# A nanobody against a strand surface of a Variovorax cupin

A glutamate stood out on one surface of a putative cupin superfamily protein from an unclassified Variovorax, a negative charge among strands rich in small, uncharged side chains. This protein was the target, and the binder was a nanobody (VHH).

Target sequence: MTIQKFTQQSLQDFALTASAHNPSRGSQKFSMPEREPLEFGVWESDVGTFARATPKGELMFILSGAATFIETDGPTLSFGAGDLLVVPPNTQGTWVVSEKLRKVYVMA

Starting nanobody: QVQLVESGGGSVQPGESLRLSCQASGRNIRRYESAWYRQAPGKQRELVARIFNDGDTRYGDSAWGRFTISRDNTRNTVYLQMTSLNVEDTAVYYCNGVILDLSNGKIAGLYWGRGTQVTVSS

Structure prediction before any mutation:
Amino acid sequence: MTIQKFTQQSLQDFALTASAHNPSRGSQKFSMPEREPLEFGVWESDVGTFARATPKGELMFILSGAATFIETDGPTLSFGAGDLLVVPPNTQGTWVVSEKLRKVYVMA
Amino acid sequence: QVQLVESGGGSVQPGESLRLSCQASGRNIRRYESAWYRQAPGKQRELVARIFNDGDTRYGDSAWGRFTISRDNTRNTVYLQMTSLNVEDTAVYYCNGVILDLSNGKIAGLYWGRGTQVTVSS
Repeated sequence: MTIQKFTQQSLQDFALTASAHNPSRGSQKFSMPEREPLEFGVWESDVGTFARATPKGELMFILSGAATFIETDGPTLSFGAGDLLVVPPNTQGTWVVSEKLRKVYVMA
Repeated sequence: QVQLVESGGGSVQPGESLRLSCQASGRNIRRYESAWYRQAPGKQRELVARIFNDGDTRYGDSAWGRFTISRDNTRNTVYLQMTSLNVEDTAVYYCNGVILDLSNGKIAGLYWGRGTQVTVSS
């Protein structure tokens, strides 16, 4: 295993693989040598609204863009570039993306 | 039906100030998030300023230090105070916003205004 560096520019510039079910969203997943259940990568969404569930929880750092998360039977939280979010397991709700949003995420 | 209407645009000389307004209208609505964008001829639309529901803000590079976004919840109006204007600020300025439907507590949608012209020339 060697240290992998992703520059700020490369994170912003990665060509992402569009979702087959929703081509307005895309991702690039990265691997670690140990192949743990840990998943991390870069994800992007165009402006739009969609349901989101996070069974395992998620840590995400917003690189650019803006969105609002409306938690099912819970609070509403807006966030944008520079924010770090810690999303607990089993959080469910709706994303409203108000500006094309790109993030780095870790799920475990 | 929700409408966002911009006002306050016009022609000014370099160094002067303008305040833009964006009023939301509709029944049982609340503006949850707002932003100002601008587009000059031949350029891509760019973020000028954003204000979130909790009052947190973001500014585009061209606006930082010169422009201030603010919101008056009682008037359902968002403002862009522009100071130290220069010719590069000439553009159509657009308001957008995420609108909450108070009758069901859900996002009614993301709306755009039609824009207001700002012209800076000597």

All structures and binding effects described here were computed, not measured. Residues are numbered sequentially along each chain, without an antibody numbering scheme.

In the starting model, all three binding loops reached the target. CDR1 lay against target T68 and T76, CDR2 spanned the region from E99 to D83, and CDR3 met I70, V96 and S98. Each mutant was built on the best design so far and compared with it.

## CDR2 and its neighbours at the acidic residues

The first mutant was F52S/R58H. In CDR2, F52 had rested against target A66, S78 and F79, while R58 formed a salt bridge with target D83 and a hydrogen bond to the backbone of A81. The verdict was a far lower predicted affinity, and no reliable binding arrangement emerged. Serine lacks the ring's broad surface, and histidine is shorter than arginine and mostly uncharged, so either replacement could have been responsible.

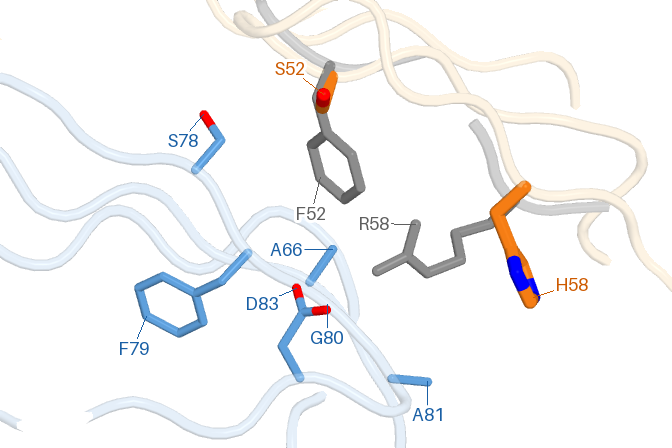
F52S/R58H laid onto the earlier pose near target A66, S78, F79, A81 and D83, with old side chains in gray, new ones in orange and target residues in blue. These views use one predicted model apiece and draw its polar contacts as dashes; the text follows the consensus of the predictions, so the two can differ.

R50M changed a CDR2 arginine that lay against target A66 and formed a salt bridge with E99. Were it adopted, the target was predicted to be held far more weakly. The mutant could not be placed with confidence. Methionine keeps much of arginine's length but none of its charge, which suggested that the pairing with E99 mattered.

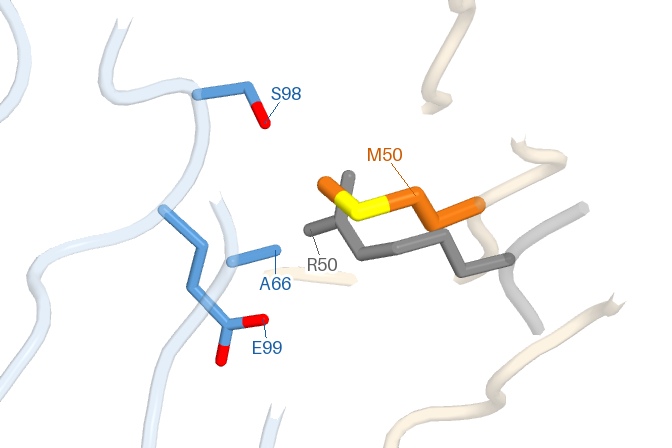
R50M near target A66, S98 and E99.

R58Y/L110S replaced the partner of target D83 along with a CDR3 leucine that leaned on target S98. In silico, affinity fell far below that of the best design so far, and the position of the binder became uncertain. A positive charge and a nonpolar contact had been removed together, so their costs could not be separated.

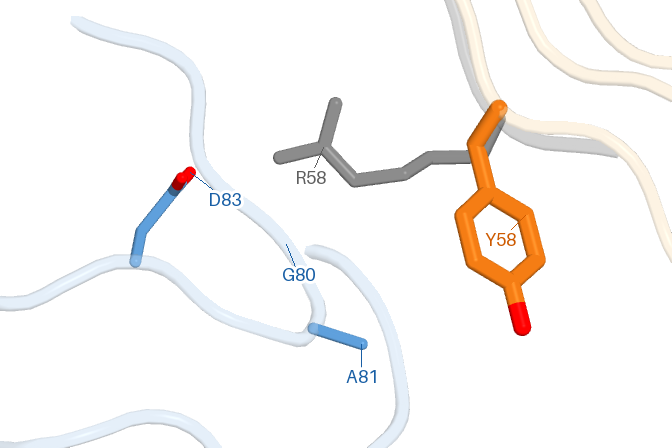
R58Y laid onto the earlier pose near target G80, A81 and D83.

L110I exchanged that same leucine, the neighbour of target S98, for its isomer. Introduced into the best design so far, it produced no net change in predicted binding and was not kept. The binder shifted, and I110 only grazed target V47. Binder Y32 left target T68 and T76, while binder L102 settled on I70 and T76 and binder V98 on S98. These gains and losses apparently balanced.

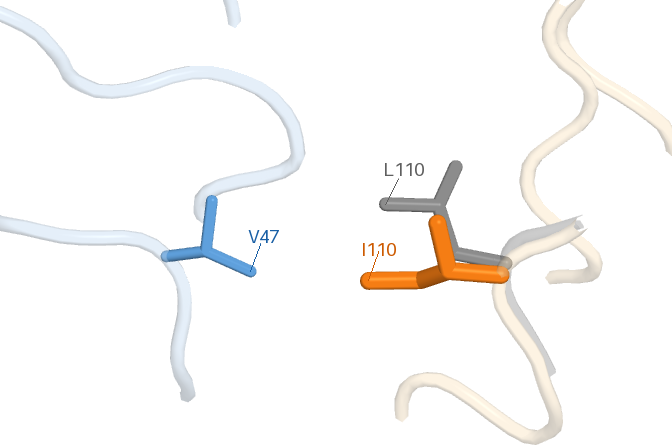
L110I near target V47, with the old binder laid onto the new pose.

E33S/R58Y altered CDR1 E33, which hydrogen-bonded to target S98, and the arginine paired with target D83. Set against the best design so far, this mutant was a far weaker predicted binder, with no dependable pose. Suspicion fell on R58, a common factor in these losses, although it had not been replaced alone.

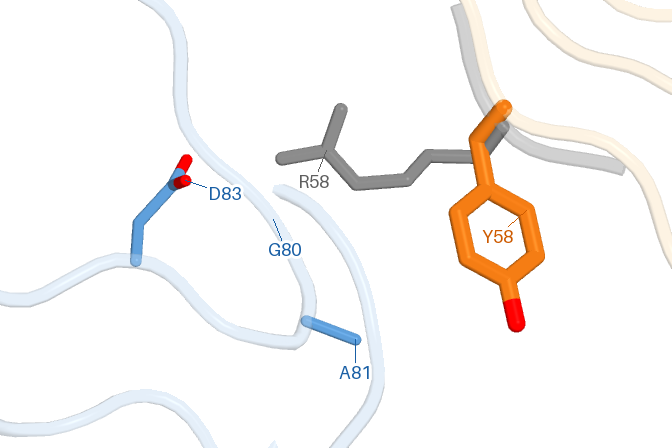
R58Y laid onto the earlier pose beside target G80, A81 and D83.

## The CDR3 loop

N104P/K106R changed two CDR3 residues that had no lasting contact with the target. Carrying both, the nanobody was predicted to bind better, and it became the best design so far. Neither new residue made steady contact in this model. Elsewhere, binder Y32 reached target I70, F52 moved from A66 to G80, and N53 hydrogen-bonded to the backbone of T76. Binder I107 left I70, and R50 lost its packing against E99 but kept the salt bridge. Proline may have restrained the loop, but the contacts did not reveal which replacement helped.

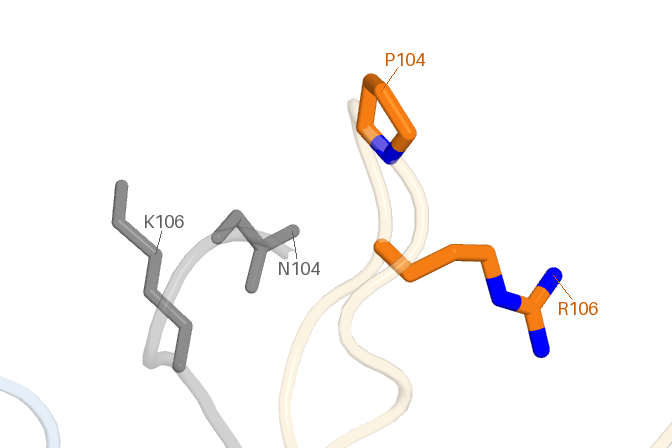
N104P/K106R, with the old binder laid onto the new pose and no target residue close enough to draw.

In N96R/V98L, the original CDR3 asparagine had only brushed target S98, while the valine sat against target T68 and V96. The result was weaker predicted binding. R96 made glancing contact with V47 and S98, and L98 kept the valine's partners. Binder L110 gained target V96, but Y32 lost T68 and I70, and binder Y37 lost a hydrogen bond to E99. The added bulk may have displaced these neighbours.

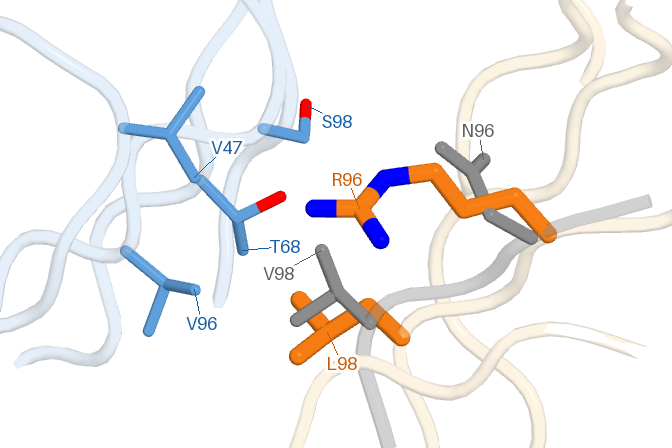
N96R/V98L near target V47, T68, V96 and S98.

## Across the strands, from target I70 to D83

Y32Q/E33A replaced the CDR1 tyrosine covering target T68, I70 and T76, and the glutamate bonded to target S98. With this pair, the target was expected to be held about equally tightly, and the design stayed unchanged. Q32 retained only T76, and A33 lightly touched T68 and S78. Binder N53 lost its bond to the T76 backbone, while binder A108 gained I70. Neither the ring nor the glutamate seemed indispensable.

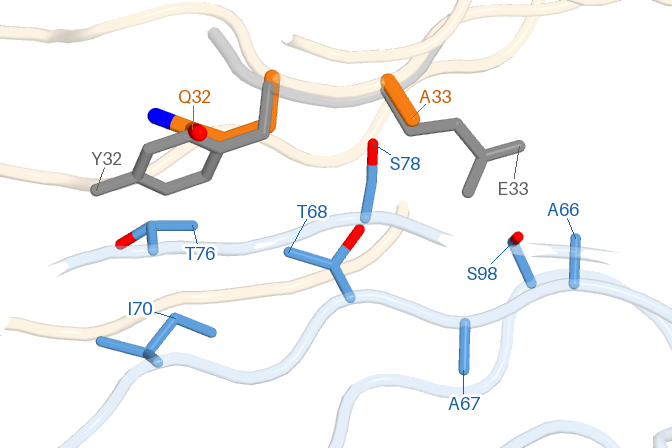
Y32Q/E33A near target T68, I70, T76, S78 and S98.

Y32N/R50A removed the same tyrosine from target T68, I70 and T76, together with the arginine paired with target E99. Computed affinity declined steeply, and no trustworthy pose was found. Given the effect of R50M, the missing arginine was a sufficient explanation, though the short asparagine might have contributed.

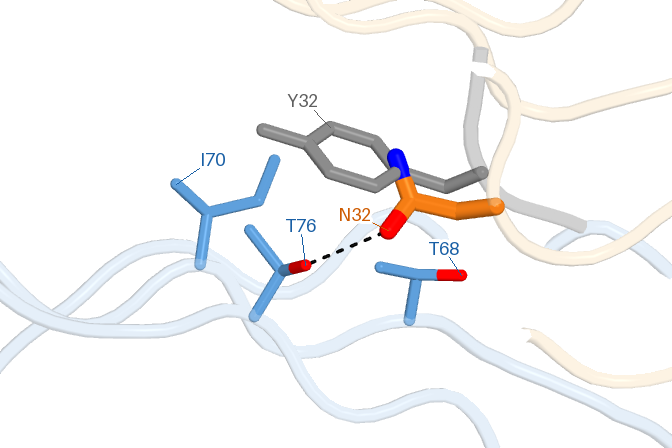
Y32N near target T68, I70 and T76.

F52M/R58K made conservative replacements of the ring lying on target S78, F79 and G80 and the arginine bridging A81 and D83. The pair produced a loss in predicted binding. M52 kept S78 and F79 but not G80, and K58 merely skimmed A81, without a salt bridge. A new hydrogen bond from binder E33 to target T68 did not compensate. Charge alone evidently did not reproduce the contacts of arginine, whose broad guanidinium group can engage several oxygens at once.

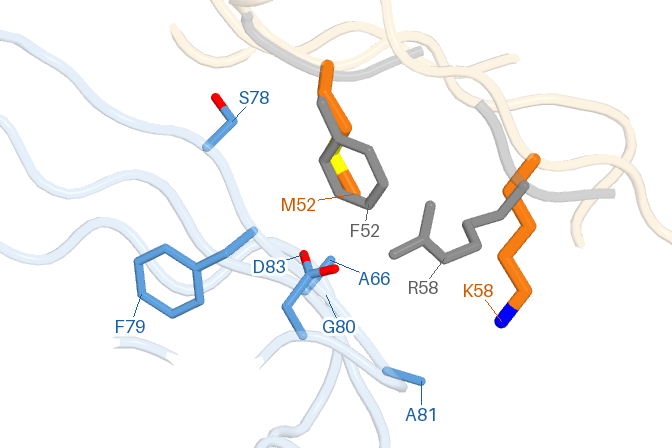
F52M/R58K near target S78, F79, G80, A81 and D83.

R50E/G109A reversed the charge facing target E99 and enlarged a CDR3 glycine that had faint contact with target T49 and V96. This mutant was a far weaker modelled binder than the best design so far. E50 put a negative charge beside E99, A109 only grazed V96, and binder Y32 lost I70. Repulsion in place of a salt bridge was the likeliest cause, consistent with the other replacements of R50.

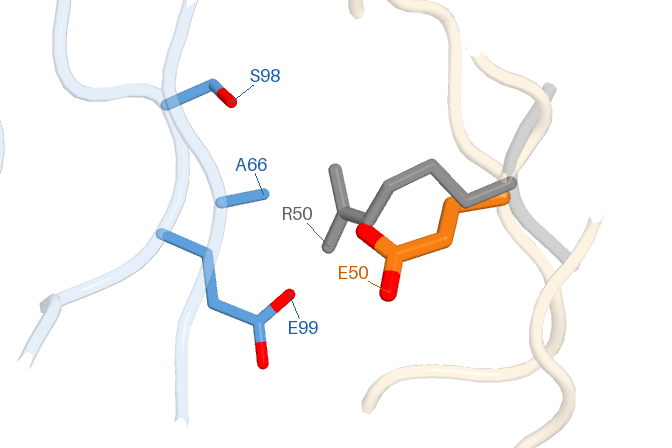
R50E near target A66, S98 and E99.

R58Y/A108H changed the arginine at target A81 and D83 and a CDR3 alanine lying loosely near target T49, I70 and V96. Carrying these, the nanobody was predicted to bind far worse. H108 pressed against I70 and T94 and binder E33 against S78, but Y32 lost I70 and Y58 had no stable partner. The new packing probably could not repay the loss of the arginine's polar bonds.

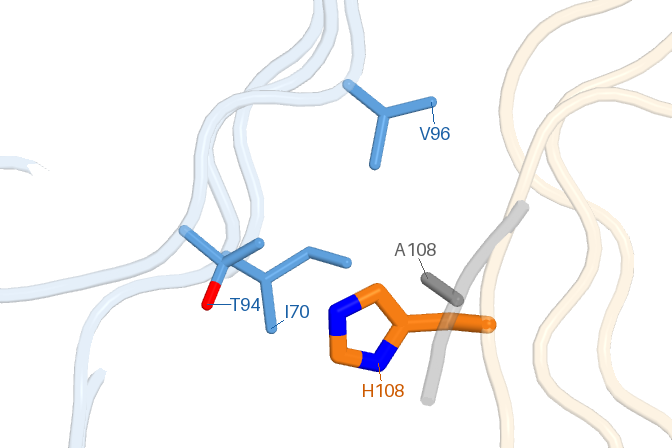
A108H near target I70, T94 and V96.

F52S/L110S substituted serine for both the ring on target S78, F79 and G80 and the leucine on target S98. The outcome was a large drop in predicted binding, with no convincing placement on the target. Because R50 and R58 were intact, their charges appeared insufficient without the surrounding nonpolar contacts.

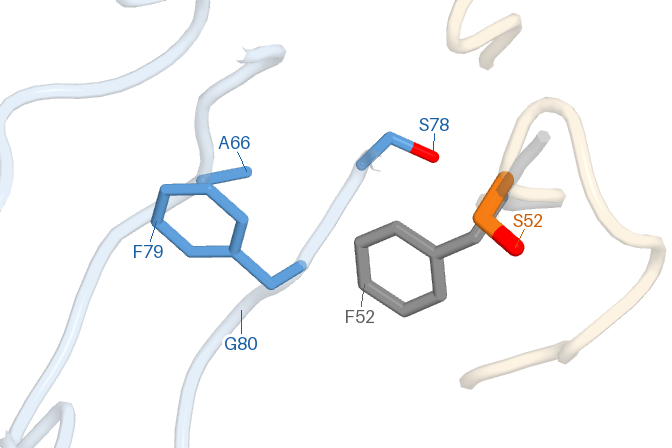
F52S laid onto the earlier pose near target A66, S78, F79 and G80.

## The loops around target T76

Y32E replaced only the CDR1 tyrosine over target T68, I70 and T76. With it, the target was predicted to be held more tightly, and this mutant became the best design so far. E32 gave up I70 but stayed against both threonines and hydrogen-bonded to T76. Binder N53 also gained a hydrogen bond to T76, and both N53 and E33 closed against target S78. A carboxylate accepts hydrogen bonds well and plausibly suited this hydroxyl-rich patch. The similarly shaped glutamine, tried alongside E33A, had not formed that bond.

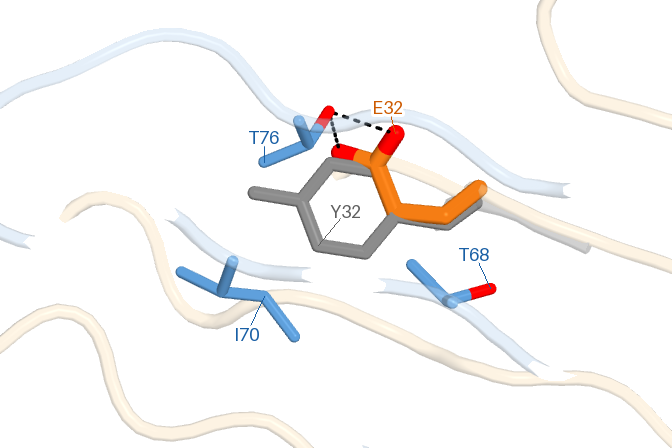
Y32E near target T68, I70 and T76.

I29V/R30S shortened two CDR1 residues, an isoleucine with no regular target contact and an arginine that just reached target T76. In silico, affinity declined relative to the best design so far. Neither new residue engaged the target, and binder E32 lost its contact with T68. The original pair may have helped position the loop.

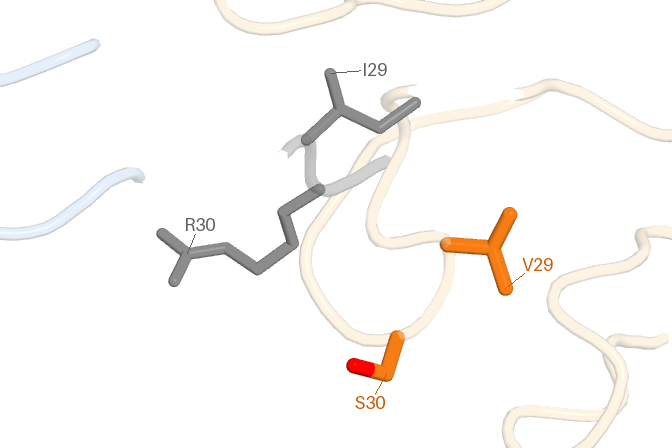
I29V/R30S, with the old binder laid onto the new pose and no target residue near enough to draw.

R106M changed the CDR3 arginine introduced earlier, which by now hydrogen-bonded to the backbone of target E71 and G74. It produced a large loss in predicted binding and left the pose unresolved. Methionine cannot donate such bonds, so the arginine had probably come to secure this edge of the interface.

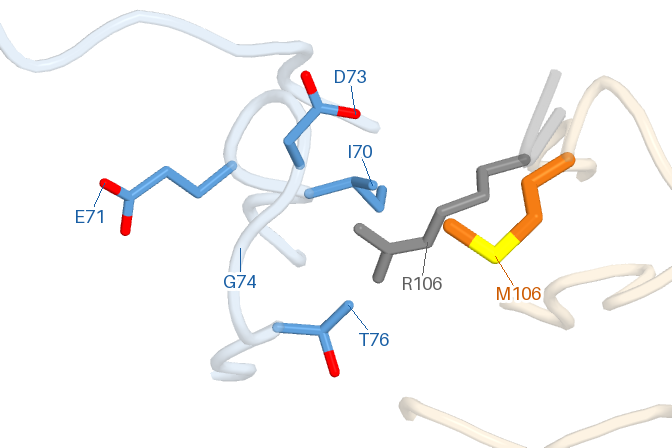
R106M laid onto the earlier pose near target I70, E71, D73, G74 and T76.

N96K lengthened the CDR3 asparagine at the fringe of target S98. The mutant was an equivalent predicted binder and was not carried forward. K96 lay against S98 and hydrogen-bonded to its backbone, and binder R30 bonded to T76, while binder E33 lost S78. The cost of ordering and desolvating a flexible lysine may have offset the added contacts.

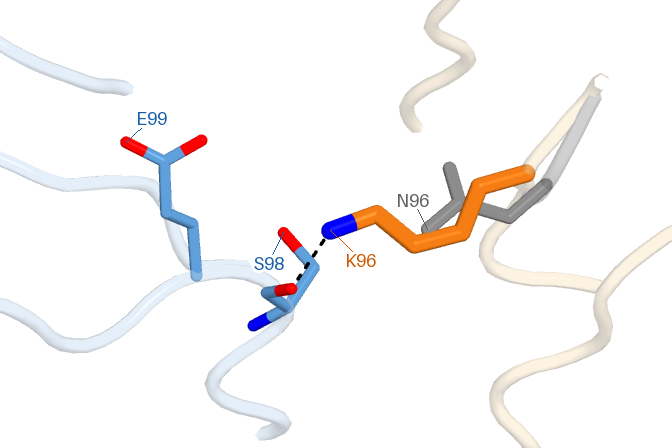
N96K near target S98 and E99.

R31L/S34A altered two CDR1 residues, neither in sustained contact with the target. Carrying them, the nanobody was predicted to bind better, and both were kept. L31 and A34 made no steady contact either. However, binder R30 gained a hydrogen bond to target T76, E33 to the backbone of T68, and R50 to S98, while binder Y37 lost its bond to E99. An indirect adjustment of the loop was plausible, but neither replacement could be credited alone.

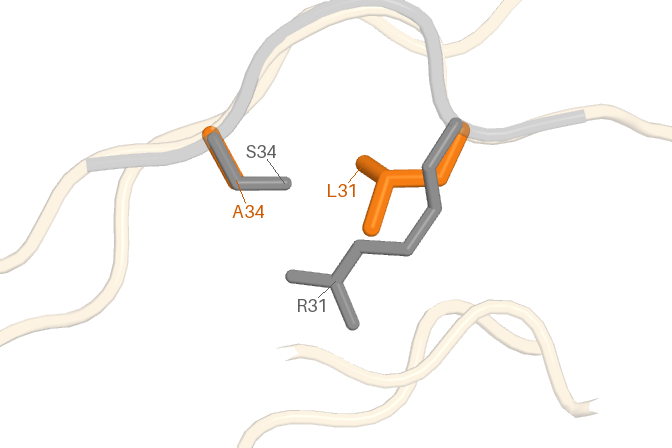
R31L/S34A, with no target residue close enough to draw.

N53S/R106F changed two polar contact residues. CDR2 N53 lay along target L77 and S78 and hydrogen-bonded to the side chains and backbones of T76 and S78, while R106 held the backbone of target E71 and G74. The verdict was weaker predicted binding. S53 kept hydrogen bonds to S78 alone, F106 only brushed I70, and binder E33 lost its bond to the T68 backbone. Lost hydrogen bonds probably accounted for the decline, although the contacts did not explain why it was milder than with R106M.

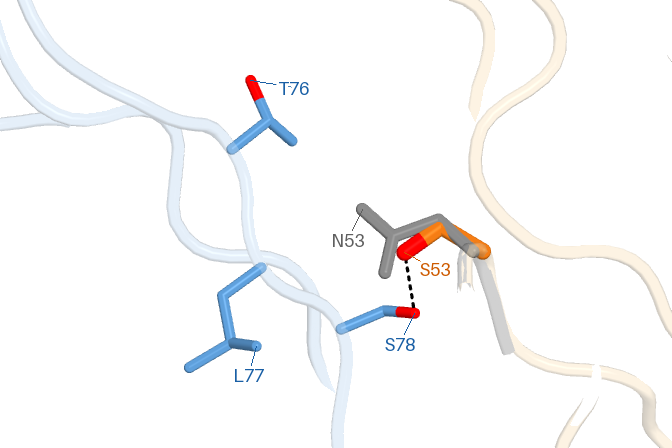
N53S near target T76, L77 and S78.

## What the target favors

The best design overall carried R31L/Y32E/S34A/N104P/K106R. It was predicted to bind far better than the starting nanobody, with a confidently modelled interface.

Final nanobody: QVQLVESGGGSVQPGESLRLSCQASGRNIRLEEAAWYRQAPGKQRELVARIFNDGDTRYGDSAWGRFTISRDNTRNTVYLQMTSLNVEDTAVYYCNGVILDLSPGRIAGLYWGRGTQVTVSS

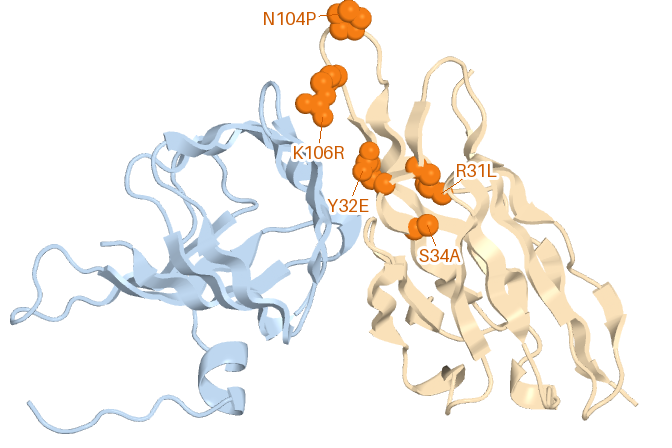
The final complex, with the target in pale blue, the binder in pale orange and side chains that differ from the start as orange spheres.

The predictions favored arginine at binder position 50 for target E99, at 58 for D83 and the A81 backbone, and at 106 for the backbone of E71 and G74. Single replacements supported this at 50 and 106, whereas the evidence at 58 came only from pairs.

Around target T68, T76 and S78, they favored hydrogen-bonding side chains, notably binder E32 and N53, with support from R30 and E33. Nonpolar contact came from binder F52 over target S78 to G80, V98 on T68 and V96, L100 and A108 on I70, and L110 on S98, where isoleucine was tolerated. Residues outside the contact surface also counted, since the pairs that introduced P104, L31 and A34 improved predicted binding.

The changes to avoid, by these predictions, were removing any of the three arginines, placing an acid opposite target E99, and shrinking the nonpolar residues at 52 and 110 to serine. Extra contacts at the margins offered no predicted benefit when established ones were lost in exchange.